A lone phenylalanine stands out at this site on the terminase small subunit, a mostly helical surface crowded with lysines and acidic residues. The binder is an antibody Fv. All structures here are models, and every effect on binding is judged by computation from the predicted interface, with nothing measured.

Target sequence: MSKSKRTKKARLEKYDLIEKDLKDQLAKLNKYGQFYDDLVDHTVFLFKLKDTLEDDIIKNGLRIQVTTGNGFKKDTSNESVKSLITVSSQILRVLKELNVSLPDDFDDYEEDDYT

Starting design: VH: QVQLQESGAELVRPGASVKLSCKASGYTFTSDKMNWVKQRPGQGLEWIGNIDLSSGYTNYNQKFKDKATLTVDKSSNTAYIQLSSPTSEDSAVYYCTRKNNFVFYWGQGTTLTVSA VL: DIQLTQSPALMSASPGEKVTMTCSASSSIIDIYWYQQKPRSSPKPWIYLADDLVSGVPARFSGSGSGTSYSLTISSMEAEDAATYYCQQRFLLPATFGGGTKLELK

Structure prediction before any mutation:
């Protein structure tokens, strides 16, 4: 299994874990109903979008070359950089509105990777 | 192994509400979501929506939002799809599907026929 | 909505021939699912995560692709492979299917 494939598997598992943890935290806060379930789904979508934008930046860089209508090539900003900042800000805003946080072990690297 | 049992074939008149069921058993599934898919001859497969079996929360394909109502009975672990005001366009096979790890397993399908 | 376009819609192959069919997405996705369906049967999961075979799927099947372009290949056609194959994305809701590729035995 390639490194790229291990990353895709881990991400898909991550999205399921984010969803479950957010639902569990909201249940402990007695926050039930369609509004909260919709916000959980939206949060998971934002994490998917964030990962997609990061992949685009890693692959294509912070600046990209485009061909103009006249056939000339020029450098321009990768639109994914600005979008990534916006998505990251929206994730934090939604988590604040839900009065929840990401689980501690979700963002942890293995503590023994480098001690 | 197939652990989704769907209700039997239905023949209904136009406008007569119909409710199809899908019972999950054997609980090896890794997702709380039960998905519903429509298949008409020559039309391929269409995702209708899903329902969270634990909370009852639904996501609908906008195309079906006014046609289909998804519900769940948690005590029997059974999901339902109710079709409002059925027409001949609703004649199809309806499938339920559910994820285990990365694989989506399907029920056997329920054929709905809406007579003229 | 992410549109999936399968090509060809219909194809035939003789026993032993290599078969390749494609699924193109209207925007980038990270995985694709493939299903095999025979008449009077429900679709069966066949390939997941673009290139992993579901348990029991013959080794002559393979999947490949990334981004917007995916394919399913049969290295050597057998009679039982005649079926309709569907691709599906579930990365962004609504989940969507391709229109299918009907594979017939020549």
């Amino acid at each position: 299994m390639s490194k790229s494939k291990r990353t895709k598997k881990a991400r898909l598992e991550k999205y399921d874990l984010i969803e479950k943890d957010l639902k569990d935290q909201l249940a402990k806060l007695n926050k039930y109903g369609q509004f909260y379930d919709d916000l959980v789904d939206h949060t998971v979508f934002l994490f998917k979008l964030k990962d997609t934008l990061e992949d685009d930046i890693i692959k294509n860089g912070l600046r990209i070359q485009v061909t103009t209508g006249n056939g000339f090539k020029k450098d321009t900003s990768n639109e994914s950089v600005k979008s990534l900042i916006t998505v990251s800000s929206q994730i934090l805003r939604v988590l604040k509105e839900l009065n929840v946080s990401l689980p501690d072990d979700f963002d942890d690297y293995e503590e023994d990777d480098y001690t | 192994q197939v652990q989704l049992q769907e209700s039997g074939a239905e023949l209904v008149r136009p406008g007569a509400s119909v409710k199809l069921s899908c019972k999950a058993s054997g609980y090896t599934f890794t997702s709380d979501k039960m998905n519903w898919v429509k298949q008409r001859p020559g039309q391929g497969l269409e995702w209708i929506g899903n329902i969270d079996l634990s909370s009852g929360y639904t996501n609908y394909n906008q195309k079906f939002k006014d046609k289909a109502t998804l519900t769940v009975d948690k005590s029997s672990n059974t999901a339902y799809i109710q079709l409002s005001s059925p027409t001949s366009e609703d004649s199809a096979v309806y499938y339920c599907t559910r994820k285990n790890n990365f694989v989506f397993y399907w029920g056997q399908g329920t054929t709905l026929t809406v007579s003229a | 909505d992410i549109q999936l376009t399968q090509s060809p819609a219909l194809m035939s192959a003789s026993p032993g021939e290599k078969v390749t069919m494609t699924c193109s997405a209207s925007s980038s996705i990270i995985d694709i699912y493939w299903y095999q369906q025979k008449p009077r049967s429900s679709p069966k999961p066949w390939i997941y995560l673009a290139d992993d075979l579901v348990s029991g799927v013959p080794a002559r099947f393979s999947g490949s692709g990334s981004g917007t372009s995916y394919s399913l290949t049969i290295s050597s056609m057998e009679a039982e492979d005649a079926a309709t194959y569907y691709c599906q994305q579930r990365f962004l809701l609504p989940a969507t299917f391709g229109g299918g590729t009907k594979l017939e035995l020549k």

Binder residues carry H: for the heavy chain or L: for the light chain, and target residues have no prefix. Numbering is sequential along each chain, rather than following an antibody scheme.

In the starting model, the light chain rests against the target's L12, F45 and K48 and forms salt bridges with K5. CDR-H3 lies along K9, L12 and E13, while CDR-H2 reaches K23 and the acidic group of D37, D38 and D41. Each variant is made from the running best and compared with it.

## Neighbours in CDR-L3

Q: What does L:R90Q/L:F91L do, removing a positive charge and an aromatic ring?

A: The variant is predicted to bind more weakly. In the starting design, L:R90 only grazes K48, whereas L:F91 lies against it and makes a backbone hydrogen bond. Leucine keeps the greasy character but lacks a flat face for the lysine's long side chain, which may matter. The variant cannot be placed reliably, so its contacts are unknown.

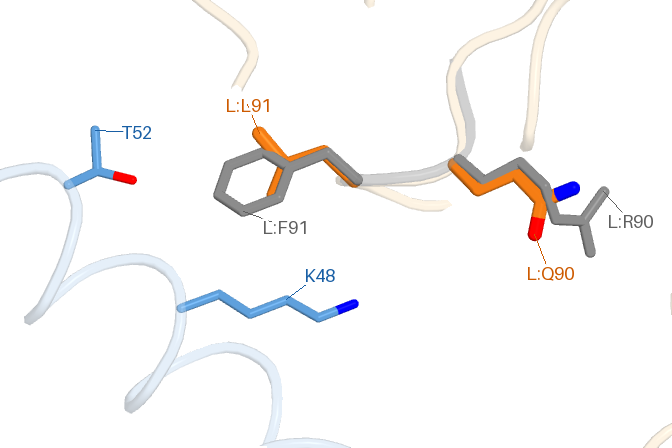
L:R90Q/L:F91L near K48 and T52, laid onto the earlier pose, with old side chains gray, new ones orange and target residues blue. These views use one predicted model apiece and draw its polar contacts as dashes; the text counts only contacts that most of the models share.

## A charge and a hydroxyl

Q: How does H:D52N/H:Y57F fare in CDR-H2?

A: The pair is predicted to be damaging. H:D52 forms a salt bridge with K23, though it sits near the like charge of E19. H:Y57 lies along Q34, D37 and D38 and hydrogen-bonds to D38. The edits remove both the charge and the hydroxyl, and no dependable pose remains to show which matters. The starting design stays the running best.

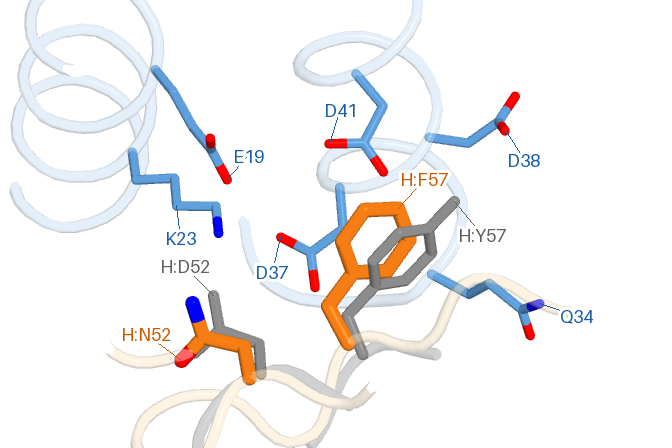
H:D52N/H:Y57F laid onto the earlier pose, near E19, K23, Q34, D37, D38 and D41.

## An amide and a leucine

Q: What if an edit in CDR-H2 joins one in CDR-L3, as H:S55N/L:F91L?

A: Weaker binding is predicted. H:S55 hydrogen-bonds to D37; asparagine could do likewise, but needs more room. The variant's placement is too uncertain to check. L:F91L has now appeared in two weaker variants, which suggests, without proving, that the ring beside K48 is useful.

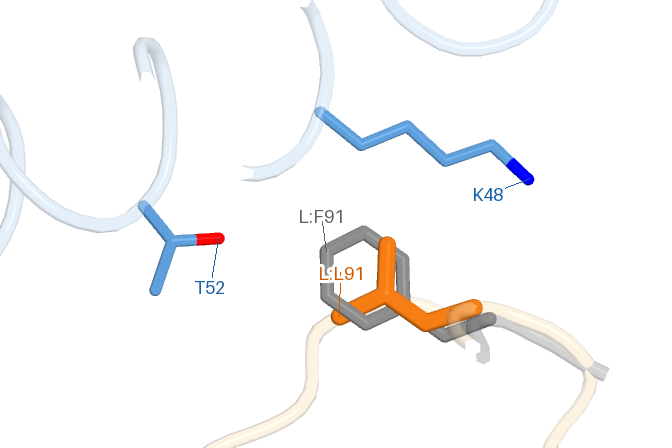
L:F91L with the target's K48 and T52.

## Across the light chain

Q: What follows from L:I30V/L:D31P/L:F91Q, spanning CDR-L1 and CDR-L3?

A: This combination is also predicted to bind more weakly. L:I30 and L:D31 both lean on L12. Valine offers that leucine less surface, proline constrains the loop, and glutamine replaces the ring at K48 with a flexible polar chain. Any of these could contribute, and the model settles on no trustworthy arrangement.

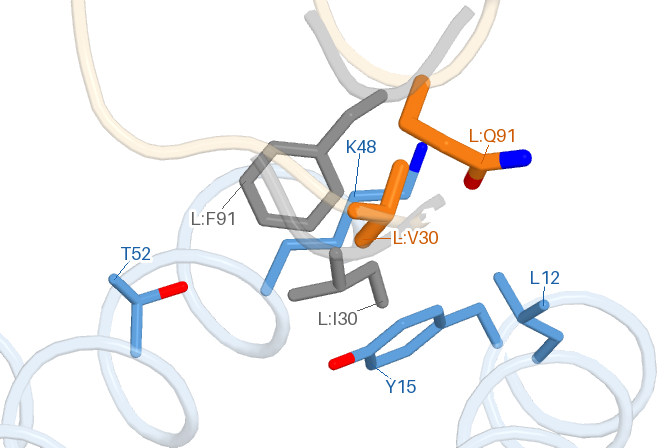
L:I30V and L:F91Q laid onto the earlier pose, beside L12, Y15, K48 and T52.

## Polar rings

Q: What happens with H:S55H/L:F91Y, which puts a polar ring in each chain?

A: The variant is predicted to bind far more tightly, and it becomes the running best. Where the serine bonded to D37, H:H55 lies against K23 and A27 and hydrogen-bonds to D24. Histidine suits such a spot, offering a flat surface along with nitrogens that can bond to an acid. L:Y91 keeps the same contacts with K48 as the phenylalanine.

The pose also shifts. H:D52 and H:Y57 now press against K23, and H:Y57 leaves Q34 and bonds to the backbone of A27. Like-charge approaches disappear between H:K33 and K23 and between H:D52 and E19. The visible gains cluster around CDR-H2, but neither edit is tested alone, so both are carried forward with shared credit.

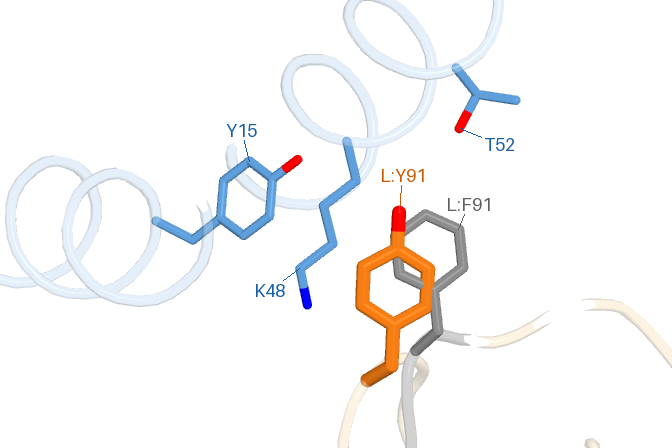
L:F91Y with Y15, K48 and T52 of the target.

## Isoleucine and glutamine

Q: Where does H:H55I/L:Y91Q leave the design?

A: It is predicted to bind far more weakly than the running best. Isoleucine could cover A27, but its side chain cannot hydrogen-bond to D24. Glutamine again takes the aromatic face away from K48. These are chemical inferences, since the variant has no reliable pose.

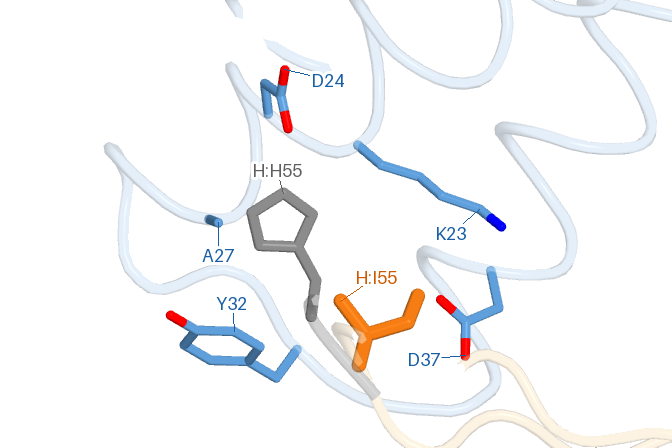
H:H55I among K23, D24, A27, Y32 and D37.

## Smaller polar side chains

Q: What is the effect of H:H55N/H:Y57E/L:I30T?

A: The set is predicted to be severely damaging. In the running best, H:Y57 lies against K23 and Y32 and bonds to the backbone of A27 and K31. Glutamate drops that ring and may bring a negative charge near D37. Asparagine offers less surface than H:H55, and threonine less than L:I30, which now touches K8. The model cannot position the variant with confidence, so the causes stay tangled.

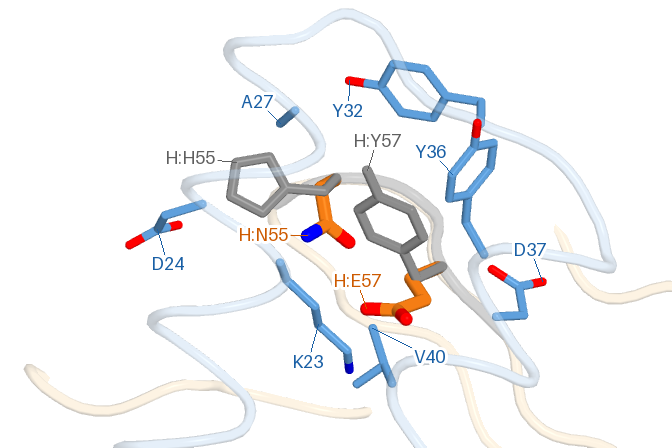
H:H55N and H:Y57E laid onto the earlier pose, near K23, D24, A27, Y32, Y36, D37 and V40.

## Aspartates in CDR-H1 and CDR-L2

Q: How does the design respond to H:D32F/L:D52S?

A: Binding is predicted to weaken greatly. H:D32 only brushes K20, but L:D52 forms a salt bridge with K5 that serine cannot reproduce. Removing negative charges that face lysines is a plausible cost, as is the bulk of phenylalanine. No credible pose emerges to separate them.

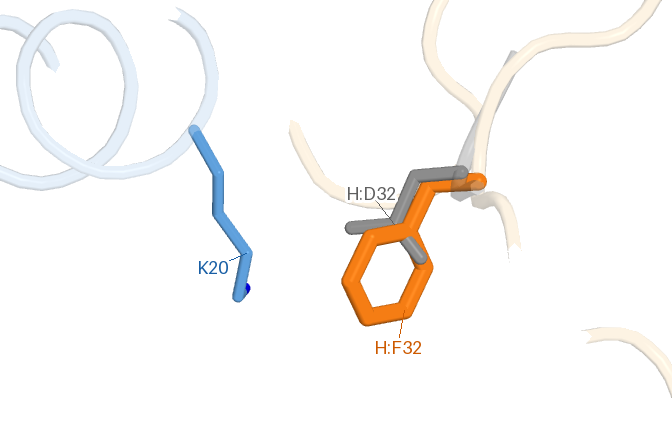
H:D32F laid onto the earlier pose, next to K20.

## A longer acid and aromatic swaps

Q: What comes of H:D52E/L:D31Y/L:Y91F?

A: The prediction is much weaker binding. H:D52 both rests on K23 and pairs with its charge, and glutamate's extra carbon may spoil that fit. Tyrosine is much bulkier than L:D31, which already touches L12, while L:Y91F restores the starting ring at K48. With the pose unresolved, none can be singled out.

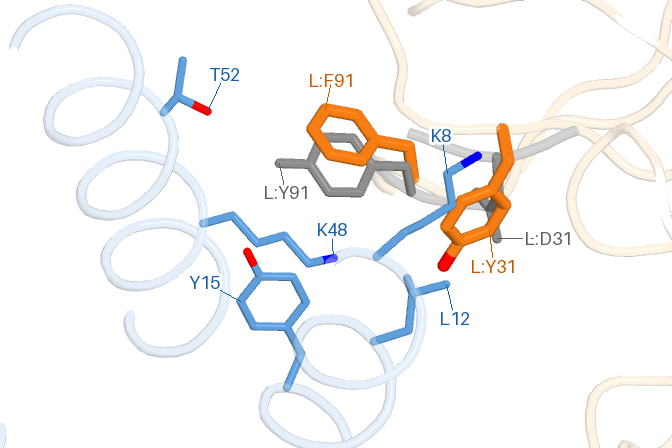
L:D31Y and L:Y91F laid onto the earlier pose, with K8, L12, Y15, K48 and T52.

## Toward positive charge

Q: What does H:H55R/L:D52N do, adding a base and neutralising an acid?

A: These edits are predicted to be highly damaging. Arginine might pair with D24 in place of the histidine's hydrogen bond, but it would also bring a positive charge close to K23. Asparagine gives up the salt bridge from L:D52 to K5. The placement is uncertain, though both variants that remove this light-chain charge fare poorly.

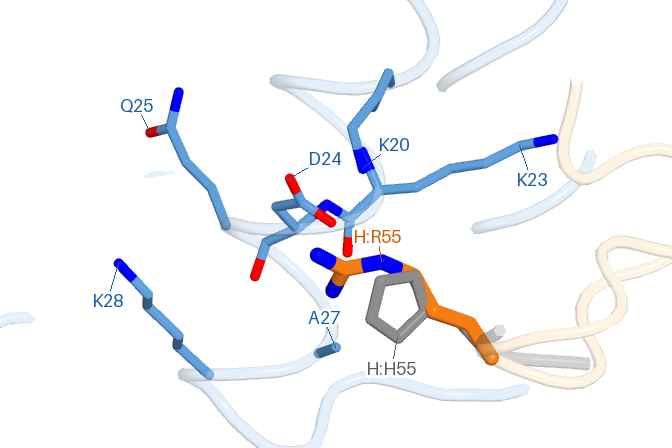
H:H55R laid onto the earlier pose, among K20, K23, D24, Q25, A27 and K28.

## Less polar in both chains

Q: How does H:Y57F/L:D31V compare with the running best?

A: It is predicted to bind much more weakly. Phenylalanine lacks the hydroxyl of H:Y57, the likely source of its bonds to the A27 and K31 backbone. Valine might seem a natural partner for L12, but it branches close to the backbone and removes the charge of L:D31 near K8. No firm pose is available to tell these possibilities apart.

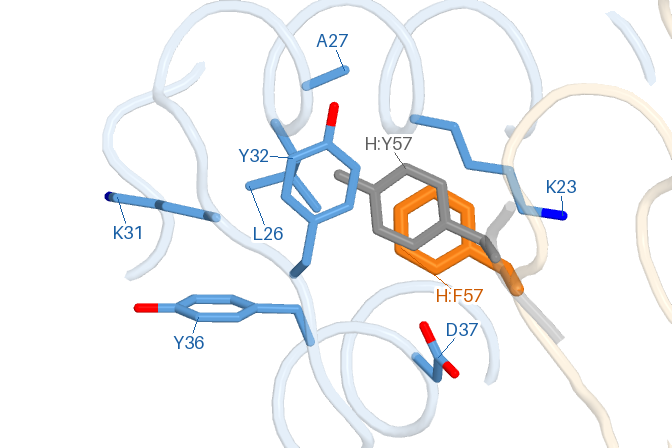
H:Y57F with K23, L26, A27, K31, Y32, Y36 and D37.

## Reversions and a charge reversal

Q: What does H:H55S/L:R90D/L:Y91F yield, restoring two starting residues and turning an arginine into an acid?

A: A large loss of binding is predicted. H:S55 has no lasting contact with the target. H:D52 and H:Y57 no longer press against K23, and H:Y57 gives up the A27 backbone and returns to Q34 and D38. L:I30 picks up R11, L:F91 keeps its hold on K48, and L:D90 just skims that lysine. The heavy chain thus seems to slip back toward its starting arrangement.

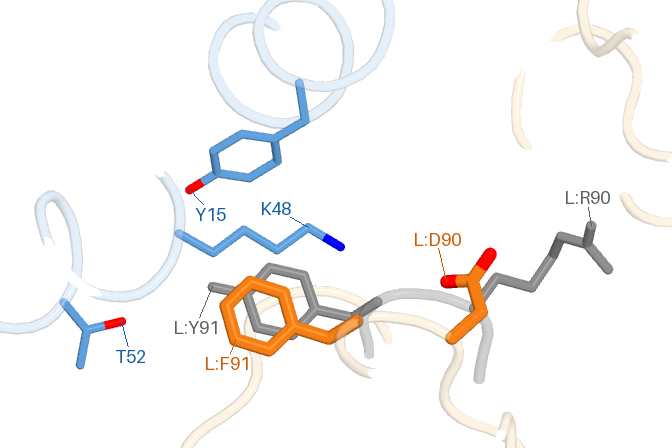
L:R90D and L:Y91F beside Y15, K48 and T52.

## Threonine and asparagine

Q: What is the result of H:N59T/L:Y91N, in CDR-H2 and CDR-L3?

A: The variant is predicted to bind far more weakly. H:N59 hydrogen-bonds to D41, which the shorter threonine may not reach, and asparagine offers K48 little of the tyrosine's surface. Once more the pose is unreliable, as it is for every variant lacking a ring at light-chain position 91.

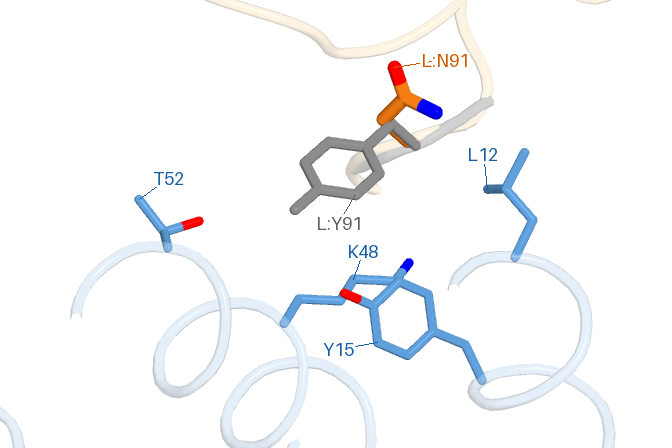
L:Y91N laid onto the earlier pose, near L12, Y15, K48 and T52.

## Serine and valine

Q: What happens when H:H55S/L:L92V shrinks a side chain in each chain?

A: Much weaker binding is predicted. L:V92 still touches F45, as the leucine does, but H:S55 again finds no steady partner. H:D52 loses its close fit against K23, and H:Y57 loses its bonds to the backbone of A27 and K31. Because this happens with L:Y91 retained, it suggests that the histidine helps seat CDR-H2, although a cost from valine cannot be excluded.

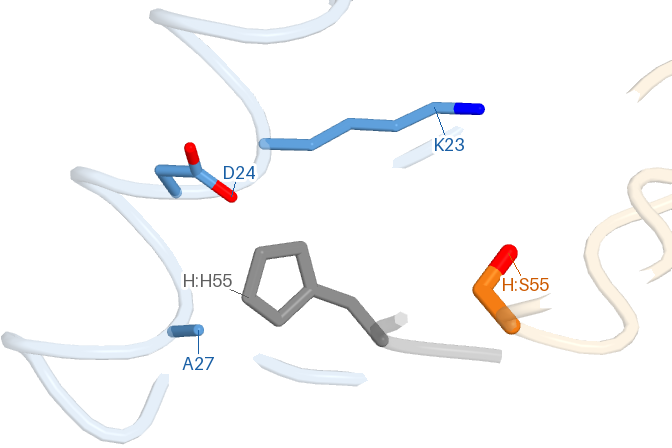
H:H55S with K23, D24 and A27.

## Nonpolar side chains and an acid

Q: What does H:Y57F/H:N59M/L:R90D do?

A: It is predicted to bind more tightly and becomes the running best. H:F57 gives up the tyrosine's hydrogen bonds but nestles among K23, L26, A27, Y32 and D37. H:M59 trades the bond to D41 for contact along D37, V40 and D41, where its flexible nonpolar chain can cover the valine and the carbon portions of the acids. L:D90, like the arginine before it, makes no stable contact. Elsewhere, L:I30 regains L12, and H:K99 loses its salt bridge with D16.

H:Y57F and L:R90D each appear earlier in weaker variants, so their value may depend on the accompanying edits. Broader nonpolar contact plausibly explains the gain, but no single edit can claim it.

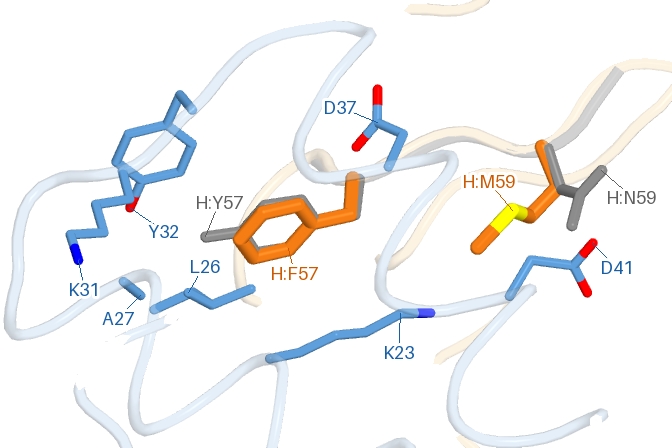
H:Y57F and H:N59M with K23, L26, A27, K31, Y32, D37 and D41.

## The design and its target

The overall best carries H:S55H/H:Y57F/H:N59M/L:R90D/L:F91Y. It is predicted to bind far more tightly than the starting design, with moderate confidence in the modelled interface.

Final design: VH: QVQLQESGAELVRPGASVKLSCKASGYTFTSDKMNWVKQRPGQGLEWIGNIDLSHGFTMYNQKFKDKATLTVDKSSNTAYIQLSSPTSEDSAVYYCTRKNNFVFYWGQGTTLTVSA VL: DIQLTQSPALMSASPGEKVTMTCSASSSIIDIYWYQQKPRSSPKPWIYLADDLVSGVPARFSGSGSGTSYSLTISSMEAEDAATYYCQQDYLLPATFGGGTKLELK

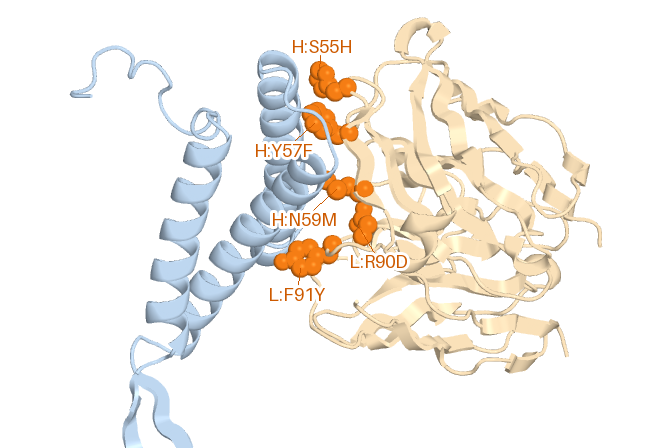
The whole final complex, with the target pale blue, the binder pale orange and side chains that differ from the start as orange spheres.

The predictions favor a CDR-H2 that covers the target from K23 to D41: a short acid at H:52 against K23, histidine at H:55 bonding to D24, an aromatic ring at H:57 near L26, A27 and Y32, and methionine at H:59 over V40. In the light chain, they favor a ring at L:91 against K48, leucine at L:92 on F45, and acids at L:51 and L:52 for K5. L:I30, L:D31 and H:F102 gather around L12, while H:K33 pairs with E19, though the heavy-chain pair is never varied.

The predictions argue against replacing the histidine, removing the ring at L:91, neutralising L:D52, or putting proline, tyrosine or valine at L:31. Since every variant combines edits, these preferences are best read as patterns across designs, each dependent on its neighbours.